Engineer: The target is a plasmid stabilization protein from unclassified Elusimicrobiota, possibly one domain of it: MPSRGLFFSPRSRRDLKALSRRDQEAILSDIESLASGAGLPAPPKVRKLKNVPNLHRLRTGDYRTIFRLTPGGIFILRVVPRKEFERALSRLWT

The starting nanobody, numbered sequentially along its chain, is: QVQLQESGGGLVQAGGSLRLSCAASGSVFSVADMGWYRQAPGKEREFVATINNVGITDYADSVKGRFTISRDNAKNTVYLQMNSLKPEDTAVYYCAVDLVSLDPGSRDFDYWGQGTQVTVSS

Computed backbone of the complex, before any changes:
């Protein structure tokens, strides 16, 4: 049973759907572990992002999941390849 | 890997009821759409019912009013309550999952269970 709410933005769903079934399964498995765990995994698996409140990234192989942690739950914002991470992060503010 | 296991099939007299269950493992259930399909010998697999991640349902006309799909996200399980069963409901029933749904009501499912036999005798 999950201990936190888990929510996916429309963009994150499109991000995931564009990936292979194998990558979807691996990323979703890691995301579910976030929701069911007592705390967030330590770096380098999960890292709190500097200079942005309540924003974190989860590492699954070559992919990065950008999520917000709030009292209301975990909000998945984007799922991108490692090399696209900085661009994806910058676009969240514009 | 997503794994689906159906249960609850069996032999029942016409007019009877059965409840099918499908337990899903290895994935996040909360964003998946799930559905039930059936296939009688010599026929194409046909749509029965779907339920999206927020609980919105859809049914084939042939089962509307008699079958009810529901889900229990805490147990990663979807159900098909089948009432007023008829001999023409005889088929293997398959659970199906669209792991990341973009379009509620899409019938493009990537994962399928092994099936459970339902036989309705007259």
């Amino acid at each position: 049973m999950p201990s936190r709410g888990l929510f996916f933005s429309p963009r994150s769903r499109r991000d995931l759907k564009a990936l292979s079934r194998r990558d979807q399964e691996a990323i979703l498995s890691d995301i579910e572990s976030l929701a069911s765990g007592a705390g967030l995994p330590a770096p380098p698996k999960v890292r709190k992002l500097k200079n942005v409140p309540n924003l974190h990234r989860l590492r699954t192989g070559d992919y990065r999941t950008i999520f917000r942690l709030t009292p209301g739950g975990i909000f998945i914002l984007r799922v991108v390849p490692r090399k696209e991470f900085e661009r994806a992060l910058s676009r969240l503010w514009t | 890997q997503v794994q689906l296991q159906e249960s609850g099939g069996g032999l029942v007299q016409a007019g009877g009821s059965l409840r099918l269950s499908c337990a899903a493992s290895g994935s996040v259930f909360s964003v998946a759409d799930m559905g039930w399909y059936r296939q009688a010998p010599g026929k194409e697999r046909e749509f029965v019912a779907t339920i999206n991640n927020v609980g919105i349902t859809d049914y084939a006309d042939s089962v509307k009013g008699r079958f009810t799909i529901s889900r229990d996200n805490a147990k990663n399980t979807v159900y098909l309550q089948m009432n007023s069963l008829k001999p023409e409901d005889t088929a293997v029933y398959y659970c199906a999952v669209d792991l990341v749904s973009l379009d509620p009501g899409s019938r493009d499912f990537d994962y399928w269970g092994q099936g459970t036999q339902v036989t309705v005798s007259s």

Where does it sit?

Analyst: On a mostly helical patch of the target, where Leu16, Leu28 and the strand residue Phe8 lie among charged Arg13, Arg14, Lys17, Arg21, Glu25 and Glu32. The nanobody meets it with CDR1, CDR3 and its N-terminus. Every structure and outcome here is computed, and none is measured in an assay.

Engineer: Taking that nanobody as the template, what do Val31→Met in CDR1 and Ser101→Pro in CDR3 do?

Analyst: The design outperforms it in silico and becomes the template. The longer methionine keeps valine's contact with target Phe8 and also reaches Arg13. Serine only grazed Arg13, whereas proline makes a backbone hydrogen bond to it, perhaps by stiffening the loop. Either mutation could be responsible.

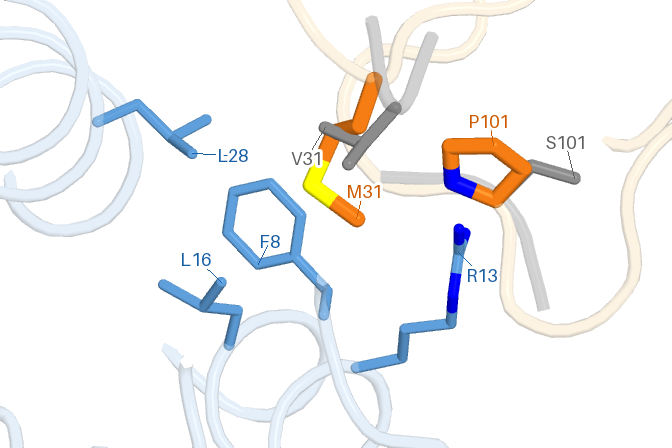
Val31→Met and Ser101→Pro near target Phe8 and Arg13, with old side chains gray, new ones orange and target residues blue. The close-ups each come from a single predicted structure, whose polar contacts are dashed; a bond that most other predictions lack is treated as absent in the text.

Engineer: What about Ser27→Leu, Phe29→Ser, Val100→Ile and Tyr111→Phe?

Analyst: They underperform badly, with no reliable pose. Phenylalanine lacks the hydroxyl that likely bonded Tyr111 to target Glu25, and position 29 loses its ring, but four mutations obscure the cause.

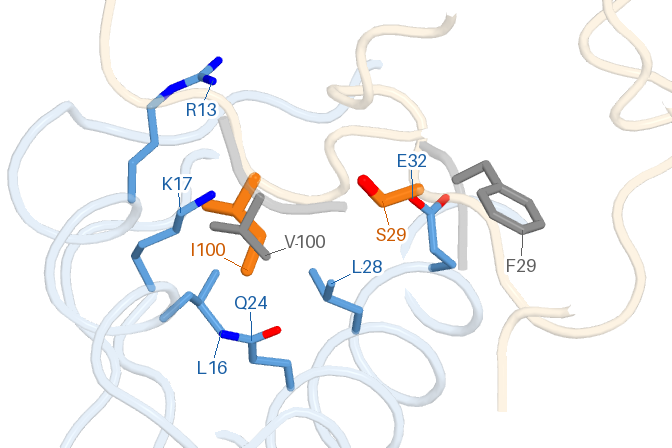
Val100→Ile and Phe29→Ser near target Leu16, Lys17 and Glu32.

Engineer: And Val100→Leu with Asp108→Ser, both in CDR3?

Analyst: That roughly ties in silico, so the template stays. Leucine keeps the backbone bond to target Lys17 and packing on Leu16, but trades packing on Lys17 and Gln24 for Phe8, Arg13 and Leu28. Position 108 loses only a faint touch on Lys17.

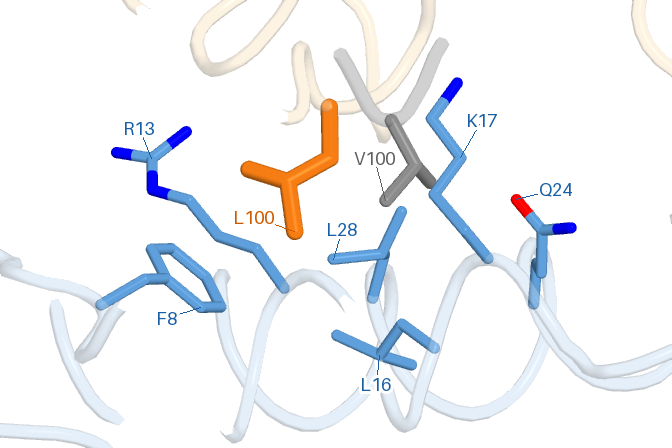
Val100→Leu among target Phe8, Leu16, Lys17 and Leu28.

Engineer: Ser27→Gln with Pro101→Ile?

Analyst: This pair falls far below the template, and its placement is uncertain. Ser27 hardly touched the target, so I suspect the loss of proline's rigidity where the loop bonds to target Arg13.

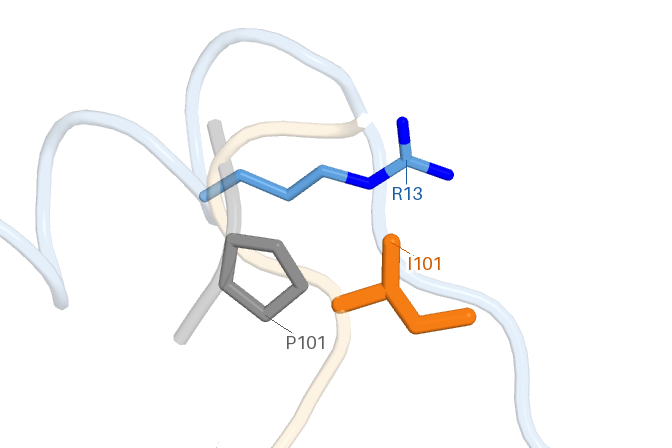
Pro101→Ile beside target Arg13.

Engineer: Phe29→Arg with Pro101→Tyr?

Analyst: It underperforms heavily too, without a dependable pose. Arginine might suit target Glu32, which Phe29 brushes, but the design gives up both that aromatic ring and the proline.

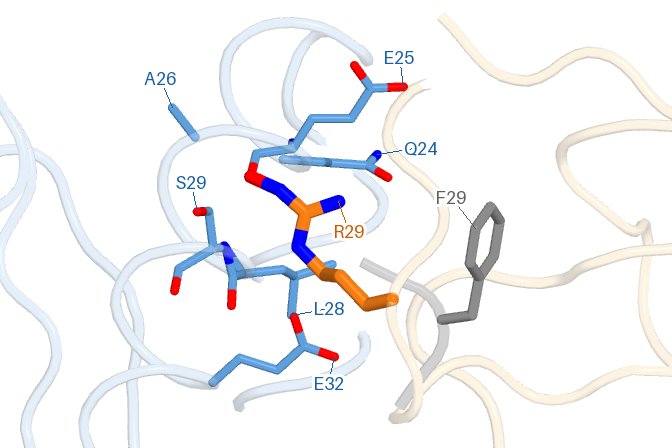
Phe29→Arg near target Glu25, Leu28 and Glu32.

Engineer: How do Met31→Trp and Pro104→Asp fare?

Analyst: They underperform in silico. Tryptophan keeps target Phe8 and adds Leu6, Leu28 and Glu32, but leaves Arg13, and Asp104 loses proline's light touch there. Binder Ser30 also loses its hydrogen bonds to Glu32, so the bulky ring may displace CDR1.

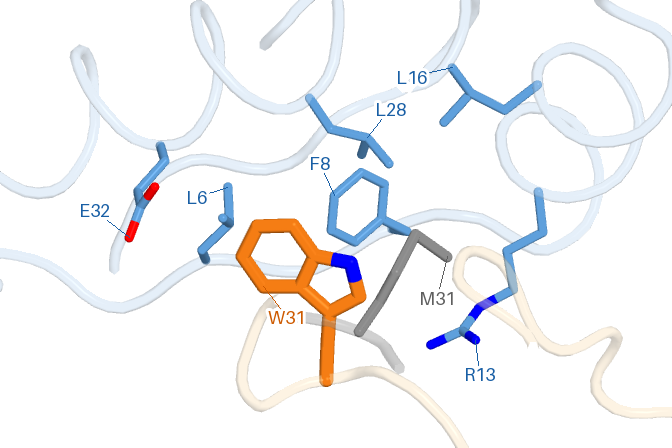
Met31→Trp among target Leu6, Phe8, Leu28 and Glu32.

Engineer: Ser27→Asp with Asp98→Tyr?

Analyst: The design underperforms by a wide margin and has no trustworthy pose. Tyrosine cannot keep Asp98's salt bridge to target Lys17, and Asp27 puts negative charge near target Glu32. Either could hurt.

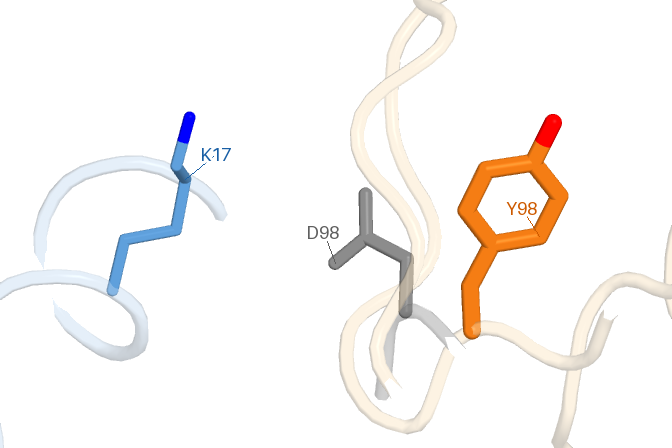
Asp98→Tyr beside target Lys17.

Engineer: Ser27→His, Met31→Tyr, Leu99→Trp and Asp108→Glu?

Analyst: Together they underperform severely, leaving the complex ill-defined. Met31 lay against target Phe8 and Arg13, and Leu99 against Leu28, so two large rings may crowd that patch.

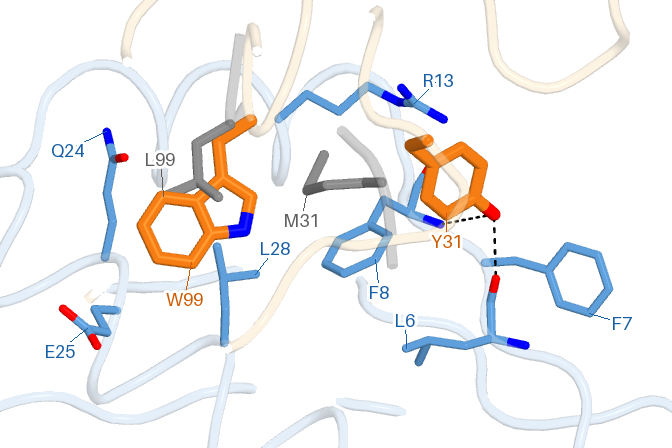
Met31→Tyr and Leu99→Trp near target Phe8, Arg13 and Leu28.

Engineer: Met31→Ile with Asp110→Leu?

Analyst: This ranks far beneath the template, with no convincing placement. Leucine removes Asp110's salt bridge to target Lys17, and branched isoleucine may lack methionine's reach toward Arg13.

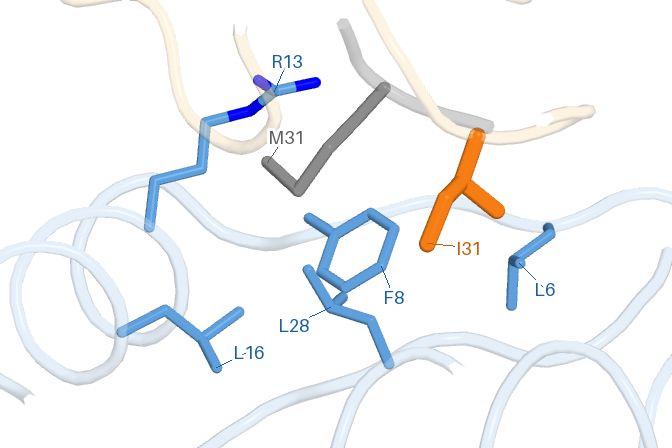
Met31→Ile near target Phe8 and Arg13.

Engineer: Leu102→Asp with Tyr111→Gly?

Analyst: They underperform sharply, and no clear pose emerges. Leu102 rested on target Arg13, Arg14 and Lys17. Aspartate matches their charge, but their long aliphatic stems may prefer a hydrophobic partner. Glycine also removes Tyr111's contacts with target Arg21 and Glu25.

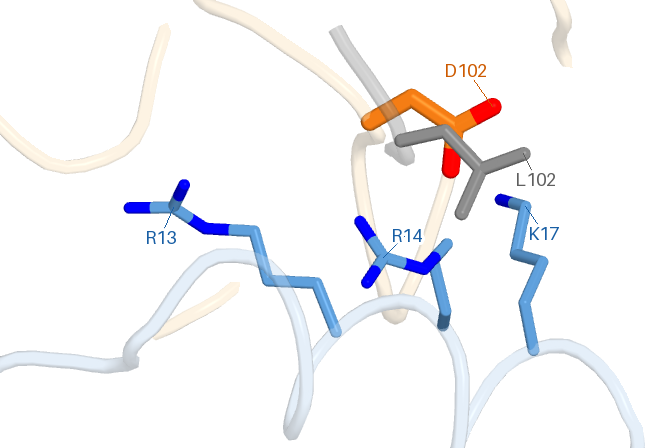
Leu102→Asp beside target Arg13, Arg14 and Lys17.

Engineer: Ser27→Arg, with Asn52→Ala in CDR2?

Analyst: This design outperforms the template in silico and replaces it. Serine only skimmed target Glu32, while arginine lightly touches Arg21, Glu25, Ser29 and Glu32, plausibly favored by the two acids. Binder Phe29 gains packing on Glu25, Met31 on Leu16 and Pro104 on Arg13, though the N-terminus loses its bonds to Glu25. Position 52 has no steady contact either way, but an indirect effect remains possible.

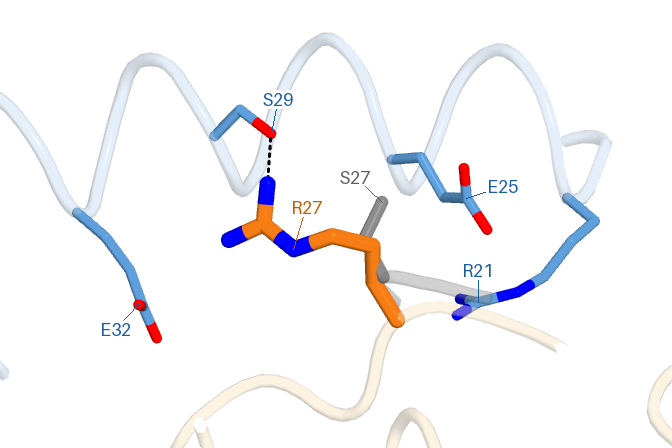
Ser27→Arg near target Glu25, Ser29 and Glu32, with the old binder laid onto the new pose.

Engineer: Ser30→Ala, Asp98→Asn, Val100→Ile and Tyr111→Ile?

Analyst: The combination outperforms in silico, and all four carry forward. Isoleucine at 100 keeps valine's contacts with target Leu16 and Lys17 and adds Gln24. Ala30 retains the backbone bond to Glu32 while losing serine's other one, and Asn98 gives up the Lys17 salt bridge. Position 111 had already lost steady contact. Fuller packing may help, but these contacts do not fully explain the gain.

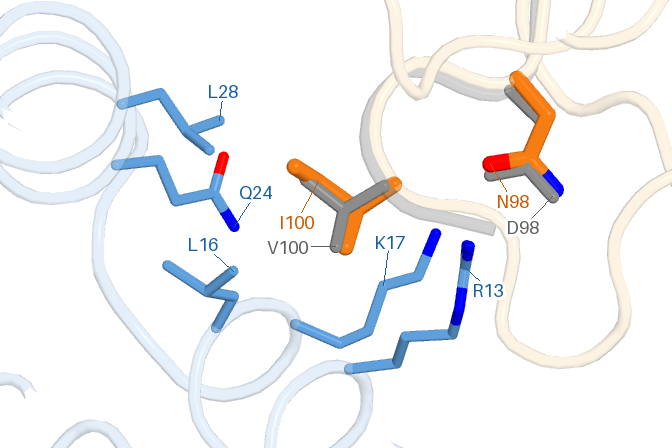
Val100→Ile and Asp98→Asn near target Leu16, Lys17 and Gln24.

Engineer: Arg27→Lys, Leu99→Ile, Leu102→Ile and Asp110→Glu?

Analyst: Conservative as they look, they underperform greatly and yield no reliable pose. In this template, Arg27 hydrogen-bonds to target Ser29 and forms a salt bridge with Glu32, while Asp110 pairs with Lys17. Shape and length may matter as much as charge.

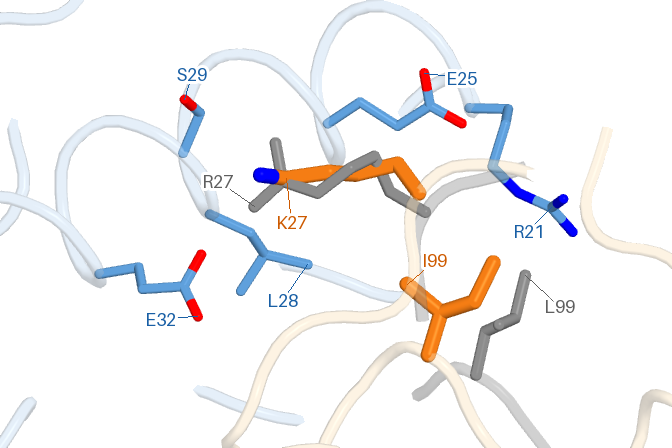
Arg27→Lys and Leu99→Ile near target Arg21, Ser29 and Glu32.

Engineer: Arg27→Leu with Phe29→Val?

Analyst: The design substantially underperforms, and the pose shifts. Leucine loses arginine's polar contacts and makes no steady ones of its own. Phe29 covered target Glu25, Leu28, Ser29 and Glu32, but the smaller valine reaches only Leu28. Both changes plausibly loosen CDR1.

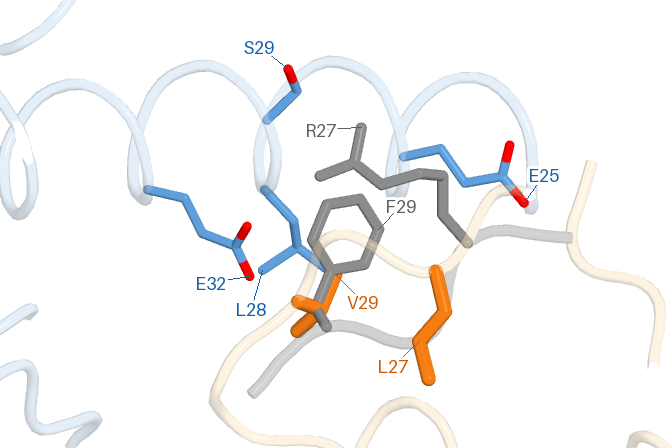
Phe29→Val and Arg27→Leu beside target Glu25, Leu28, Ser29 and Glu32.

Engineer: Ile100→Thr with Asp110→Glu?

Analyst: They trail the template badly, without a credible pose. Threonine brings a hydroxyl to where isoleucine packed on target Leu16, and the longer glutamate may misalign the Lys17 salt bridge.

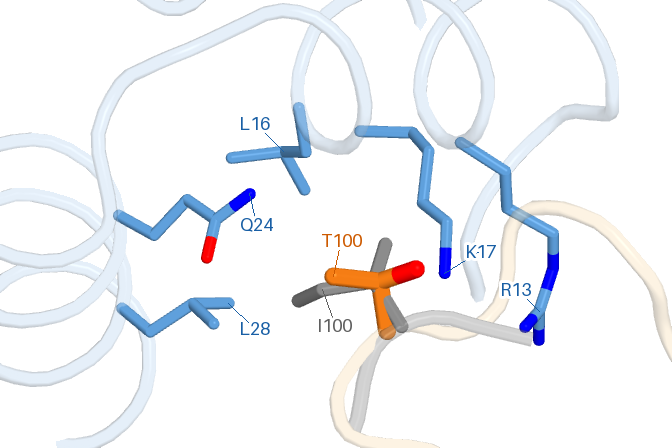
Ile100→Thr near target Leu16, Lys17 and Gln24, with the variant laid onto the earlier pose.

Engineer: Ile100→Val with Pro101→Lys?

Analyst: That underperforms drastically, and the placement is unresolved. Valine served in earlier templates, so lysine is the likelier cause: it removes proline's constraint and adds positive charge beside target Arg13.

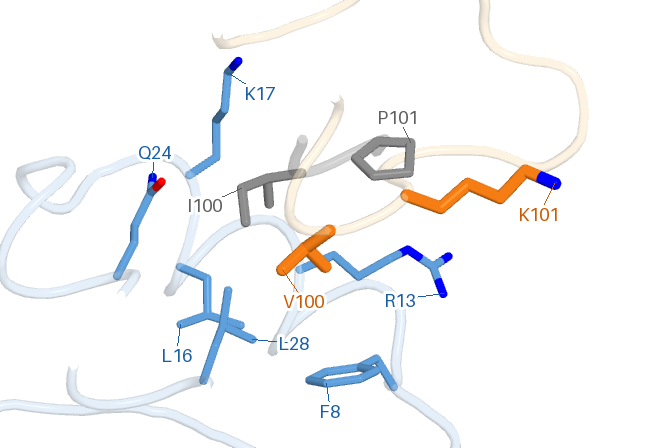
Ile100→Val and Pro101→Lys near target Arg13, Leu16 and Lys17.

Engineer: Met31→Ile with Ile100→Trp?

Analyst: The pair lands far behind in silico, with no settled pose. Met31 now spans target Phe8, Arg13, Leu16 and Leu28, and Ile100 shares Leu16. A shorter side chain next to a much larger one may spoil that fit.

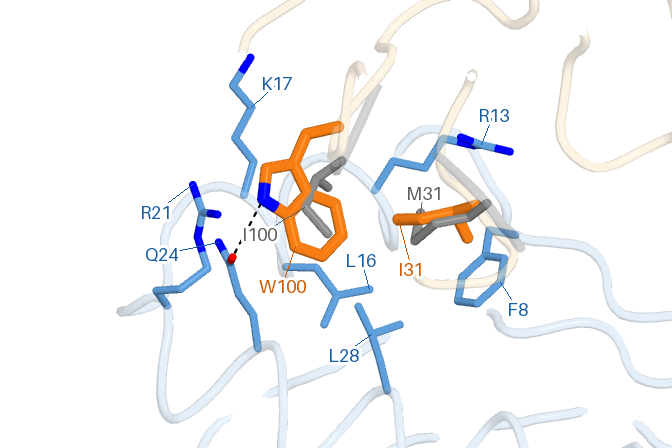
Ile100→Trp and Met31→Ile near target Phe8, Leu16 and Leu28.

Engineer: Phe29→Ala with Pro104→Ile?

Analyst: It underperforms by a long way, again without a firm pose. Alanine cannot cover the target surface from Glu25 to Glu32 as the ring did, and replacing Pro104 may disturb its packing on Arg13.

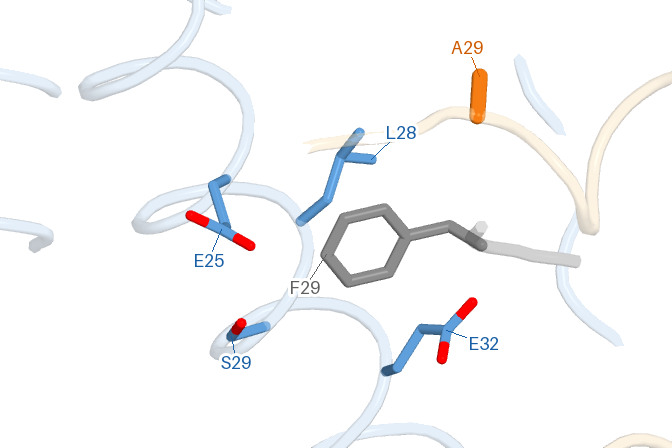
Phe29→Ala near target Glu25, Leu28 and Glu32, with the variant laid onto the earlier pose.

Engineer: Which design is best overall?

Analyst: The template carrying Ser27→Arg, Ser30→Ala, Val31→Met, Asn52→Ala, Asp98→Asn, Val100→Ile, Ser101→Pro and Tyr111→Ile. It far outperforms the start in silico, with a confidently predicted interface: QVQLQESGGGLVQAGGSLRLSCAASGRVFAMADMGWYRQAPGKEREFVATIANVGITDYADSVKGRFTISRDNAKNTVYLQMNSLKPEDTAVYYCAVNLIPLDPGSRDFDIWGQGTQVTVSS

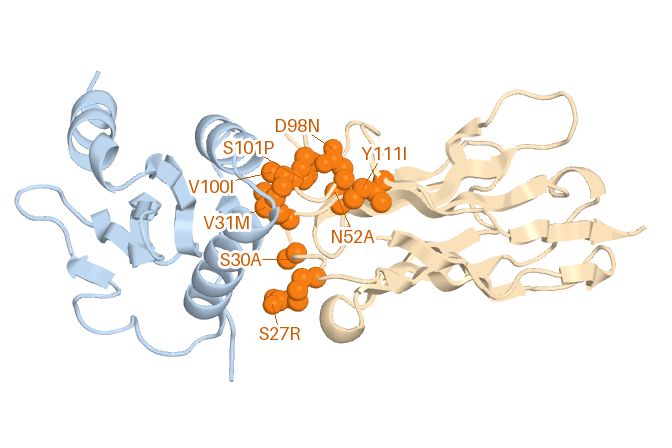
The final complex, with the target pale blue, the binder pale orange and side chains that differ from the start as orange spheres.

Engineer: What does this target want from a binder?

Analyst: In CDR1, the predictions favor arginine at 27 for target Ser29 and Glu32, an aromatic ring at 29 across that same helix, and flexible methionine at 31 over Phe8, Leu16 and Leu28. Position 30 seems to need only its backbone bond to Glu32.

In CDR3, they favor a medium aliphatic side chain at 100 against target Leu16, prolines at 101 and 104 beside Arg13, leucine at 102 on the stems of Arg13, Arg14 and Lys17, and aspartate at 110 paired with Lys17.

They disfavor large rings at 31 or 100, shrinking Phe29, replacing Pro101, and even lengthening Asp110. Every design combines mutations, so each of these preferences remains an inference.